Scientist: The target is a DUF1937 domain-containing protein: MIYLACPYSHDDKRVRIYRFNEVNKVASELMYLGEMVFSPISHSHPIAEAGGLPLDFDYWKTFDEWFIRRCDRIVVLKLPGWRESKGVKREIEIARNFGKDIEWM

The starting design is a 90-residue minibinder: MTVFEKLEELAKKELSPEETEEAVEMYKRYKKQFKKNGGNAKKAFDALKKELKENGEGSEMLYPLLLAIRILRKNGIIDKKGNIIVKEYQ

The predicted pose of the binder on its target:
């Protein structure tokens, strides 16, 4: 199973929706190619929207760490702004601390 | 018309020329592995990832493949197992 990391948080909701839609498509294509995928944004966005929960990384961190620990590797989707993403940076650090391989896309 | 020519035609409508070229190239490489691996998508994808690593190529080249698959799927050219279902493009 792979953990699919993607930048999400942004002041502009249109950027967040773009990132959400793109990561969903990438997850679908990876699943089509036979991968087992956990996509934290695909999971958290609709749940947070439905319940009015925060969308920031700090709120979801413990949940995401639990999945990183159980995934075989992390795949980083390098959408524009990924280098500046605190969430992606911390996910990479967590993955390294657990000895998980990192793939870049 | 081949599936690769059809992919190029469809990709030009939404991707840059560079992105189109990469998508077509990666789909060609994937299809070679797909045939070599008995039409098994996972084995083909794993083989392609291994090929990239052995050639010193970055895994970033997998994203153009995903775009190619996205385009072909949404246009009804390949089925859920990766088989070309439009005879014209086989």
């Amino acid at each position: 199973m792979i953990y699919l990391a993607c930048p999400y948080s942004h002041d502009d909701k249109r950027v967040r929706i773009y990132r959400f839609n793109e990561v969903n498509k990438v997850a679908s294509e990876l699943m089509y190619l036979g991968e087992m995928v956990f996509s934290p944004i695909s999971h958290s966005h609709p749940i947070a929207e439905a319940g009015g929960l925060p969308l920031d990384f700090d709120y979801w961190k413990t949940f995401d760490e639990w999945f990183i620990r159980r995934c075989d590797r992390i795949v980083v989707l390098k959408l524009p702004g990924w280098r500046e993403s605190k969430g992606v940076k911390r996910e990479i650090e967590i993955a390294r601390n657990f000895g998980k391989d990192i793939e870049w896309m | 018309m081949t599936v690769f020519e059809k992919l190029e035609e469809l990709a030009k409508k939404e991707l840059s020329p560079e992105e189109t070229e990469e998508a077509v190239e990666m789909y060609k490489r994937y299809k070679k592995q797909f045939k070599k691996n008995g039409g098994n998508a996972k084995k083909a994808f794993d083989a392609l990832k291994k090929e990239l690593k052995e050639n010193g190529e970055g895994s970033e080249m997998l994203y153009p493949l995903l775009l190619a698959i996205r385009i072909l799927r949404k246009n009804g050219i390949i089925d859920k197992k990766g088989n070309i279902i439009v005879k014209e493009y086989q």

Where do they meet?

Colleague: The binder's third and fourth helices and a following loop cover the target's helical stretch from Glu22 to Leu33, the adjoining Glu35, and strand residues including Trp104 and Met105. All structures and binding effects here are computed, not measured.

Scientist: Will the replacements Y63W and R73E let the binder engage the target more strongly?

Colleague: No, the prediction is much weaker binding, with no reliable pose. In the starting design, helix-four Tyr63 hydrogen-bonds to target Glu22 and touches Val26 and Leu77, while binder Arg73 contacts target Ser28 and Tyr32. This step cannot separate the replacements.

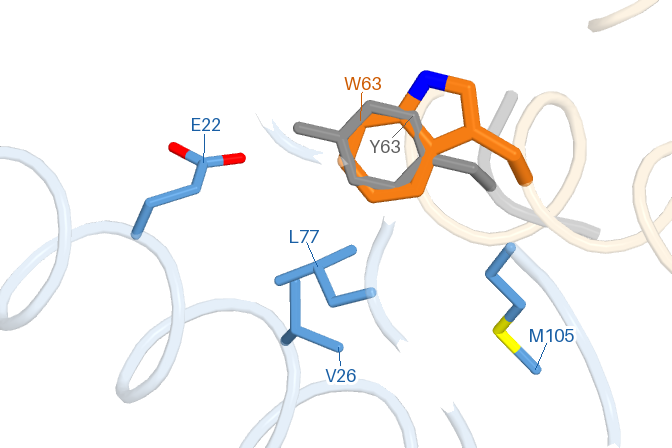
Y63W near target Glu22, Val26 and Leu77, with the old side chain gray, the new orange and target residues blue. Dashes in these pictures mark polar contacts in a single prediction; some don't hold up in repeat predictions, and the text doesn't count them.

Scientist: What happens to affinity with F45D?

Colleague: Predicted affinity falls sharply, and no dependable pose emerges. Phe45, in helix three, rests against target Leu30, Leu33 and Glu35. Aspartate probably fails to cover the leucines and repels the glutamate.

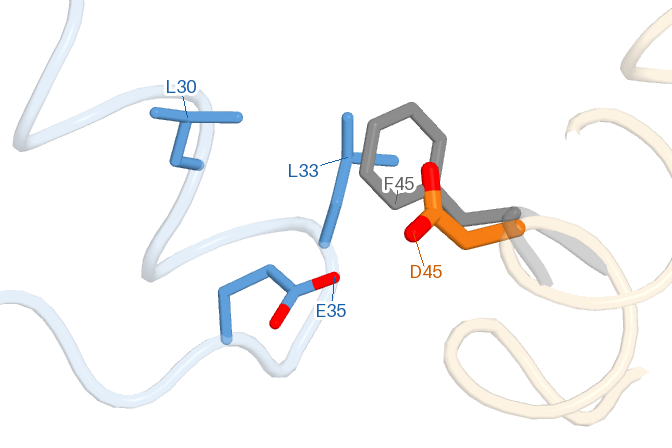
F45D laid onto the earlier pose, beside target Leu30, Leu33 and Glu35.

Scientist: Are A41K and F45Y likely to hurt the interaction?

Colleague: No, they are predicted to help, and the pair enters the working design. In helix three, Ala41 only grazes the target, whereas lysine lies along target Tyr32 and hydrogen-bonds to its backbone. Tyr45 keeps phenylalanine's contacts, though binder Arg73 loses its bond to Ser28. Either replacement could supply the gain.

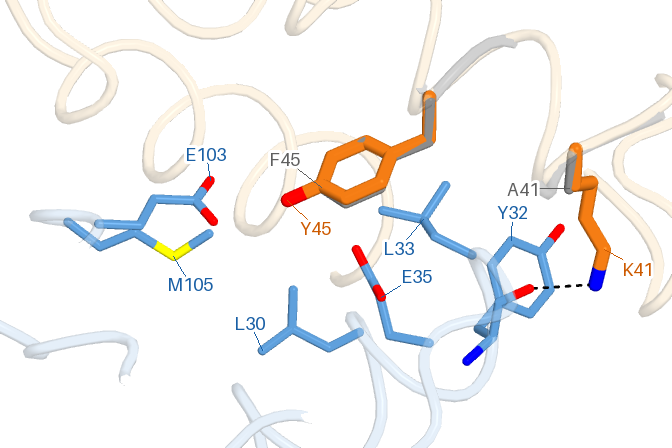
A41K and F45Y with target Leu30, Tyr32, Leu33 and Glu35.

Scientist: How does E18K affect the favorability of binding?

Colleague: It is essentially unaffected in the predictions. Neither side chain at this helix-two position steadily contacts the target, and Glu18 stays.

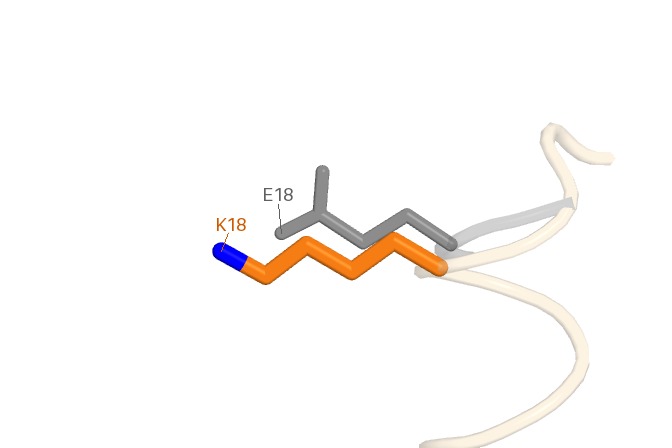
E18K, with no target residue close enough to draw.

Scientist: Would you expect R73E alone to loosen the hold?

Colleague: Yes, the modelled hold loosens greatly, leaving no trustworthy pose. Binder Arg73 lies against target Tyr32, and glutamate may lose that packing while repelling nearby Glu29. This could suffice to explain the first step, so Y63W's own effect remains unknown.

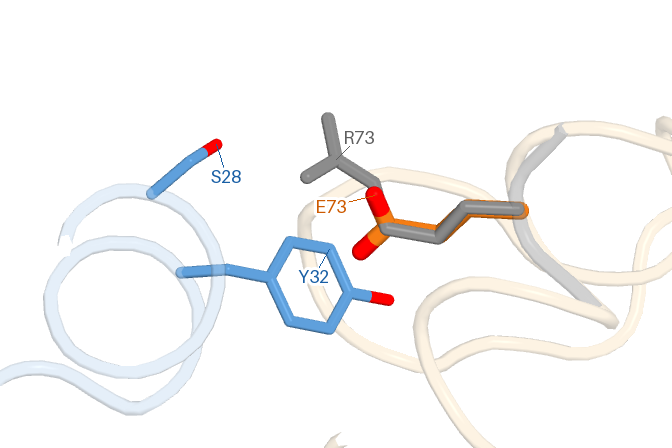
R73E laid onto the earlier pose, near target Ser28 and Tyr32.

Scientist: Do K31F and I71V undermine the working design?

Colleague: No, predicted binding keeps pace. These positions, in helices two and four, make no lasting target contact before or after. Neither replacement is kept.

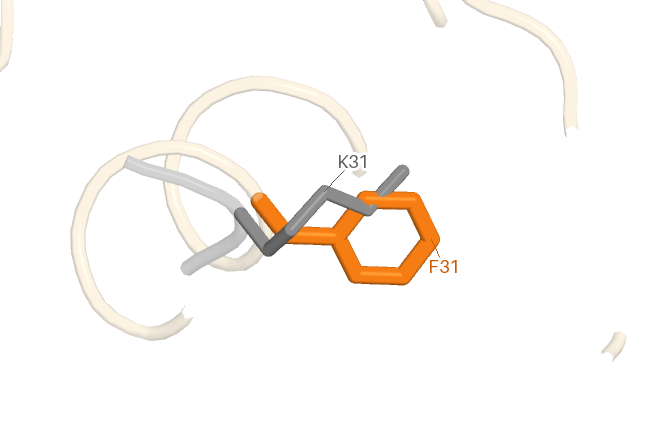
K31F, with no target residue within drawing range.

Scientist: Will L62W and I69V strengthen engagement?

Colleague: No, it is predicted to weaken. In helix four, Leu62 touches target Met105; tryptophan also reaches Leu30, Val75 and Glu103. Val69 retains isoleucine's contacts with Tyr32 and Leu33. But binder Tyr45 leaves Leu30, so the bulky ring may be crowding its neighbors.

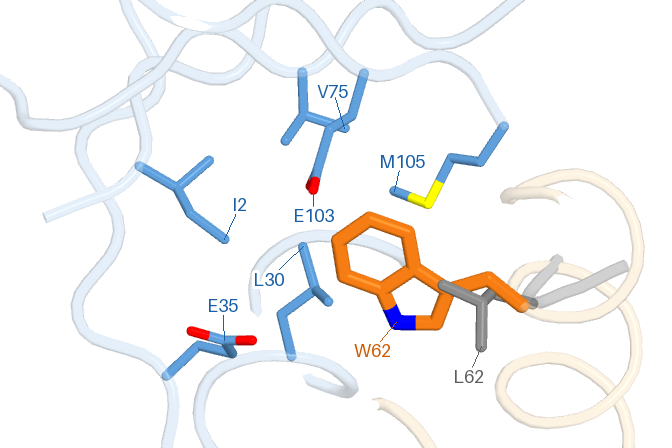
L62W among target Leu30, Val75, Glu103 and Met105.

Scientist: What happens to affinity with I69V and I71V?

Colleague: Predicted affinity holds steady, and neither is adopted. The shorter Val69 keeps target Tyr32 but loses Leu33, while position 71 stays clear of the target. That points to tryptophan as the previous step's likelier problem.

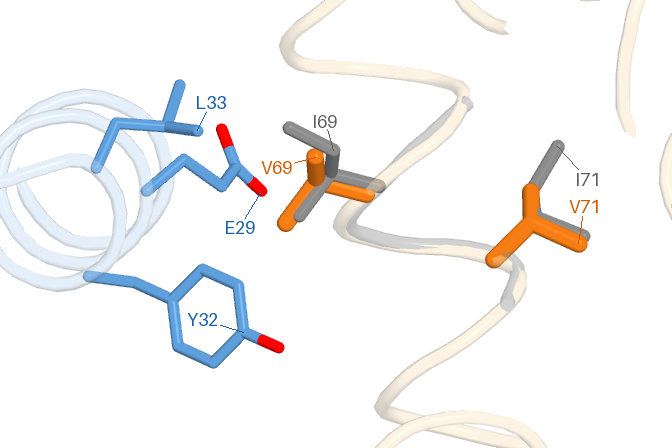
I69V and I71V, with target Glu29, Tyr32 and Leu33.

Scientist: Might E60Y and D79L hurt the interaction?

Colleague: Yes, the predictions say they do. Helix-four Glu60 forms a salt bridge with target Lys78 and leans on Trp104; tyrosine retains only the backbone bond to Trp104. In the binder's loop, Leu79 touches target Tyr32, but the backbone bonds from positions 79 and 82 to that residue vanish. Either loss could matter.

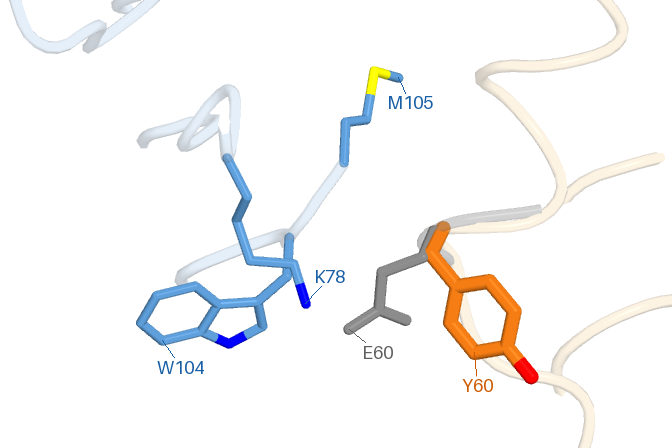
E60Y beside target Lys78, Trp104 and Met105.

Scientist: How does L66K affect the favorability of binding?

Colleague: Computed favorability drops steeply, with no credible pose. Leu66, midway along helix four, nestles against target Glu29, Leu30 and Met105. Burying a charge in this largely oily patch is probably costly, even with a glutamate nearby.

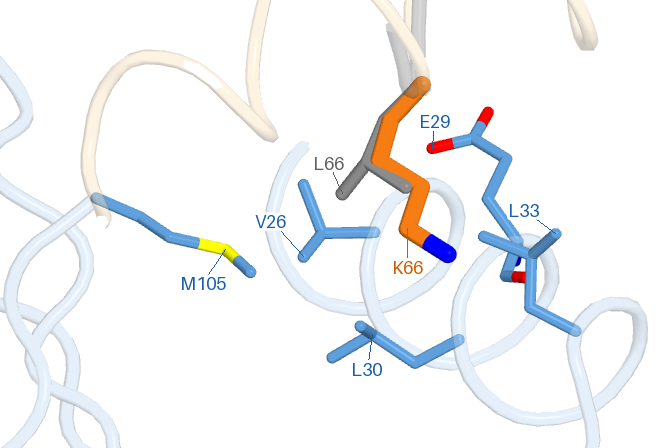
L66K laid onto the earlier pose, near target Glu29, Leu30 and Met105.

Scientist: Would Y63L and R70K loosen the hold?

Colleague: Yes, greatly, by prediction. Leu63 keeps target Leu77 but loses Val26 and the hydrogen bond to Glu22. Helix-four Arg70 forms salt bridges with target Glu22 and Glu29; lysine makes neither, yet remains near the positive Lys25. Binder Arg73 picks up Glu29, apparently without compensating. The replacements' shares are unresolved.

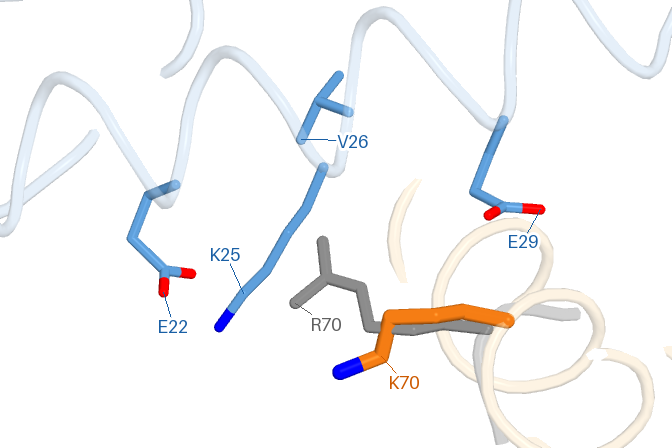
R70K with target Glu22, Lys25, Val26 and Glu29.

Scientist: Does D46V undermine the working design?

Colleague: No, modelled binding stays level. Asp46, in helix three, sits near the like-charged target Glu35, and valine makes no steady contact. That repulsion seems to cost little, and Asp46 remains.

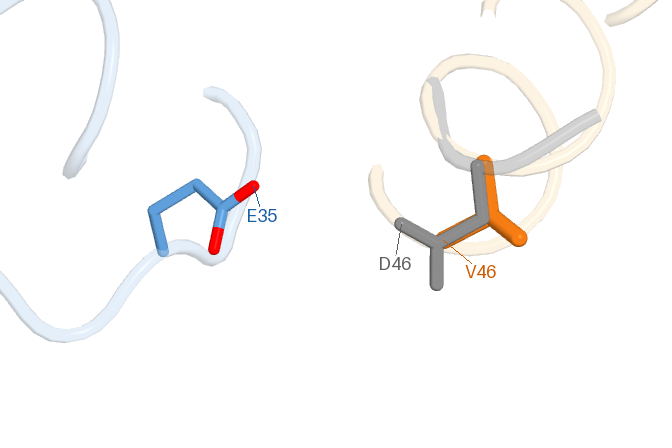
D46V near target Glu35.

Scientist: Will K81Q strengthen engagement?

Colleague: No, predicted strength is about the same. Both side chains at this loop position merely brush target Tyr32, and Lys81 stays.

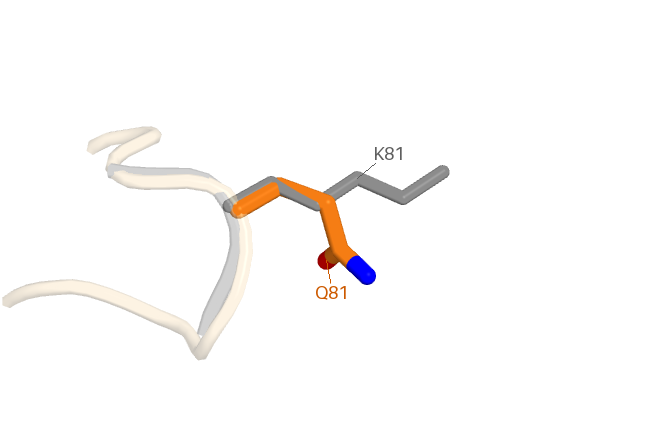
K81Q, with no target residue near enough to show.

Scientist: What happens to affinity with Y45N and I78M?

Colleague: Predicted affinity falls a long way. Asn45 hydrogen-bonds to target Glu35 and keeps Leu33, but no longer covers Leu30. In the loop, Met78 loses isoleucine's contact with target Tyr32, and binder Asp79's backbone bond goes too. Lost packing is a plausible cause, at either position or both.

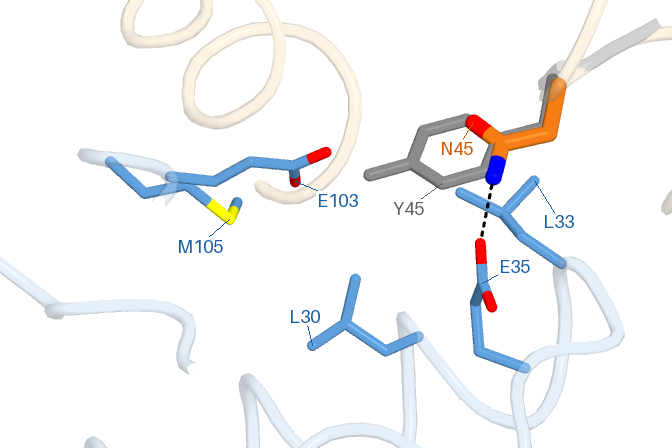
Y45N beside target Leu30, Leu33 and Glu35.

Scientist: Is K80L likely to hurt the interaction?

Colleague: No, it should help according to the predictions, and it joins the working design. Lysine and leucine at this loop position both just skim target Tyr32, so the contacts don't explain the gain.

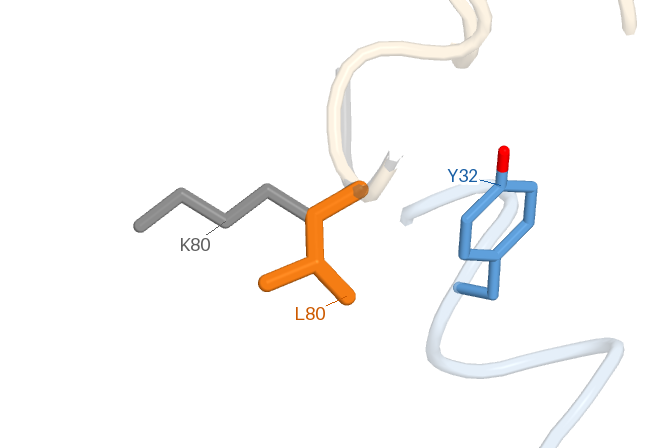
K80L near target Tyr32.

Scientist: How does Y63N affect the favorability of binding?

Colleague: It goes far down in the predictions. Asn63 gives up target Glu22, Val26 and Leu77, instead meeting Glu103 and the backbone of Trp104. Binder Tyr45 also loses Leu30, suggesting that the binder shifts without tyrosine's reach at position 63.

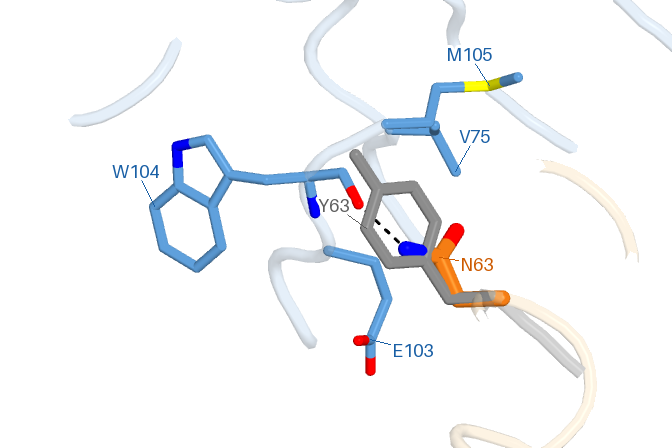
Y63N with the old binder laid onto the new pose, near target Glu103, Trp104 and Met105.

Scientist: Would you expect K41E and R73W to loosen the hold?

Colleague: Yes, the computed hold is much looser. Glu41 touches target Leu33 but loses lysine's packing and backbone bond at Tyr32. Trp73 keeps arginine's contact with Tyr32 and adds a hydrogen bond. Both remove positive charge near an acidic surface, which may matter, but neither is isolated.

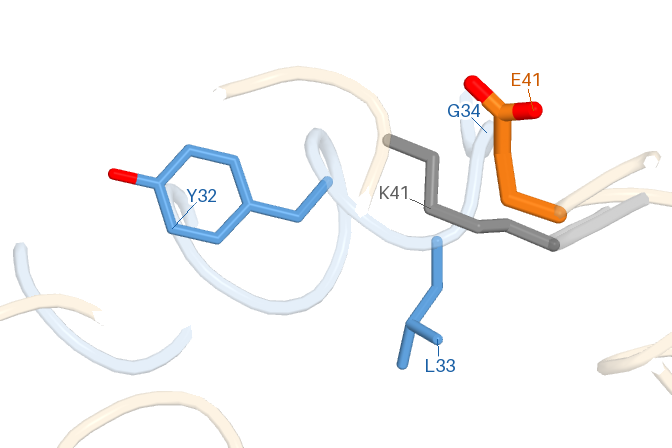
K41E beside target Tyr32, Leu33 and Gly34.

Scientist: Do S59D and L66N undermine the working design?

Colleague: Yes, predicted binding suffers badly, and the pose becomes uncertain. Ser59, in helix four, touches target Glu103 and hydrogen-bonds to Trp104's backbone. Aspartate could repel Glu103, while Asn66 would put a polar group against Leu30 and Met105. Either might be responsible.

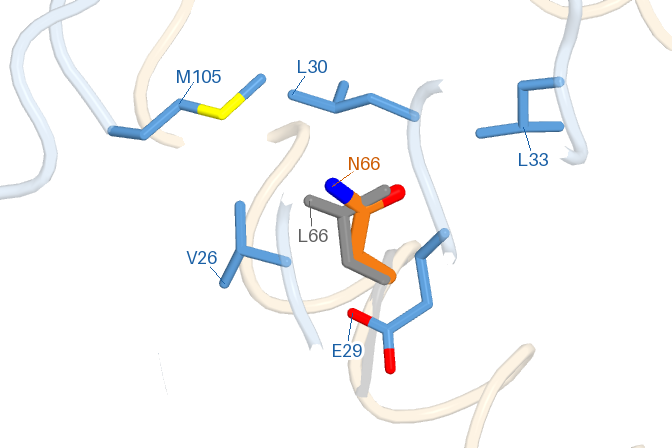
L66N laid onto the earlier pose, near target Glu29, Leu30 and Met105.

Scientist: Will K49W and R70K strengthen engagement?

Colleague: No, it is predicted to be far weaker. In helix three, Trp49 trades lysine's salt bridge with target Glu35 for contact with Glu103. Lys70 again forms neither of arginine's bridges, and binder Tyr63 loses its bond to Glu22. Arginine's broader charged tip probably suits position 70, though R70K never appears alone.

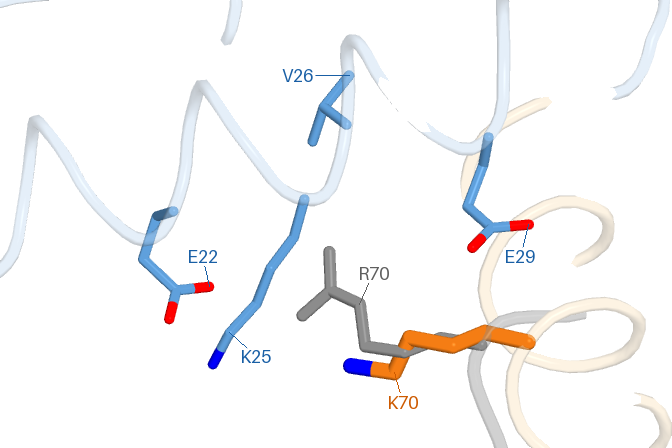
R70K among target Glu22, Lys25, Val26 and Glu29.

Scientist: Which design comes out best?

Colleague: The one carrying A41K, F45Y and K80L, with a confidently modelled interface and far better predicted binding than the start: MTVFEKLEELAKKELSPEETEEAVEMYKRYKKQFKKNGGNKKKAYDALKKELKENGEGSEMLYPLLLAIRILRKNGIIDLKGNIIVKEYQ

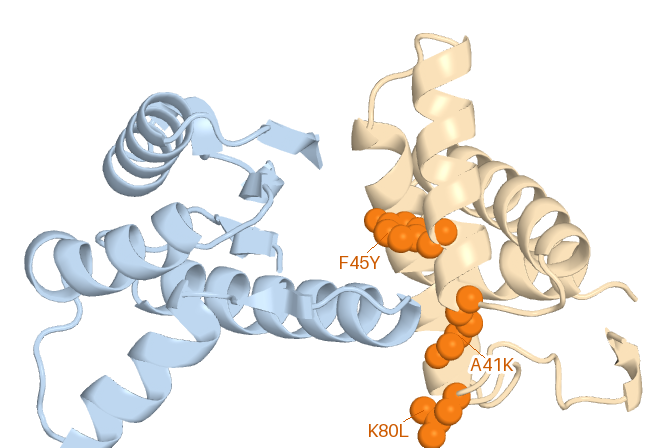
The final complex, with the target pale blue, the binder pale orange and side chains that differ from the start as orange spheres.

Scientist: So what does this target want from a binder?

Colleague: The predictions favor nonpolar packing bordered by matching charges. The clearest needs are an aromatic ring at binder position 45 over target Leu30 and Leu33, leucine at 66 against Leu30 and Met105, tyrosine at 63 reaching Glu22, and arginine at 73 beside Tyr32.

Paired replacements suggest, less firmly, keeping binder Arg70 for target Glu22 and Glu29, Lys49 for Glu35, Glu60 for Lys78, and Lys41 and the loop contacts around Tyr32. Leucine is favored at binder position 80, for unclear reasons.

The predictions argue against small polar or charged side chains at binder positions 45 and 63, polar or charged ones at 66, an acid at 73, and probably extra bulk at 62.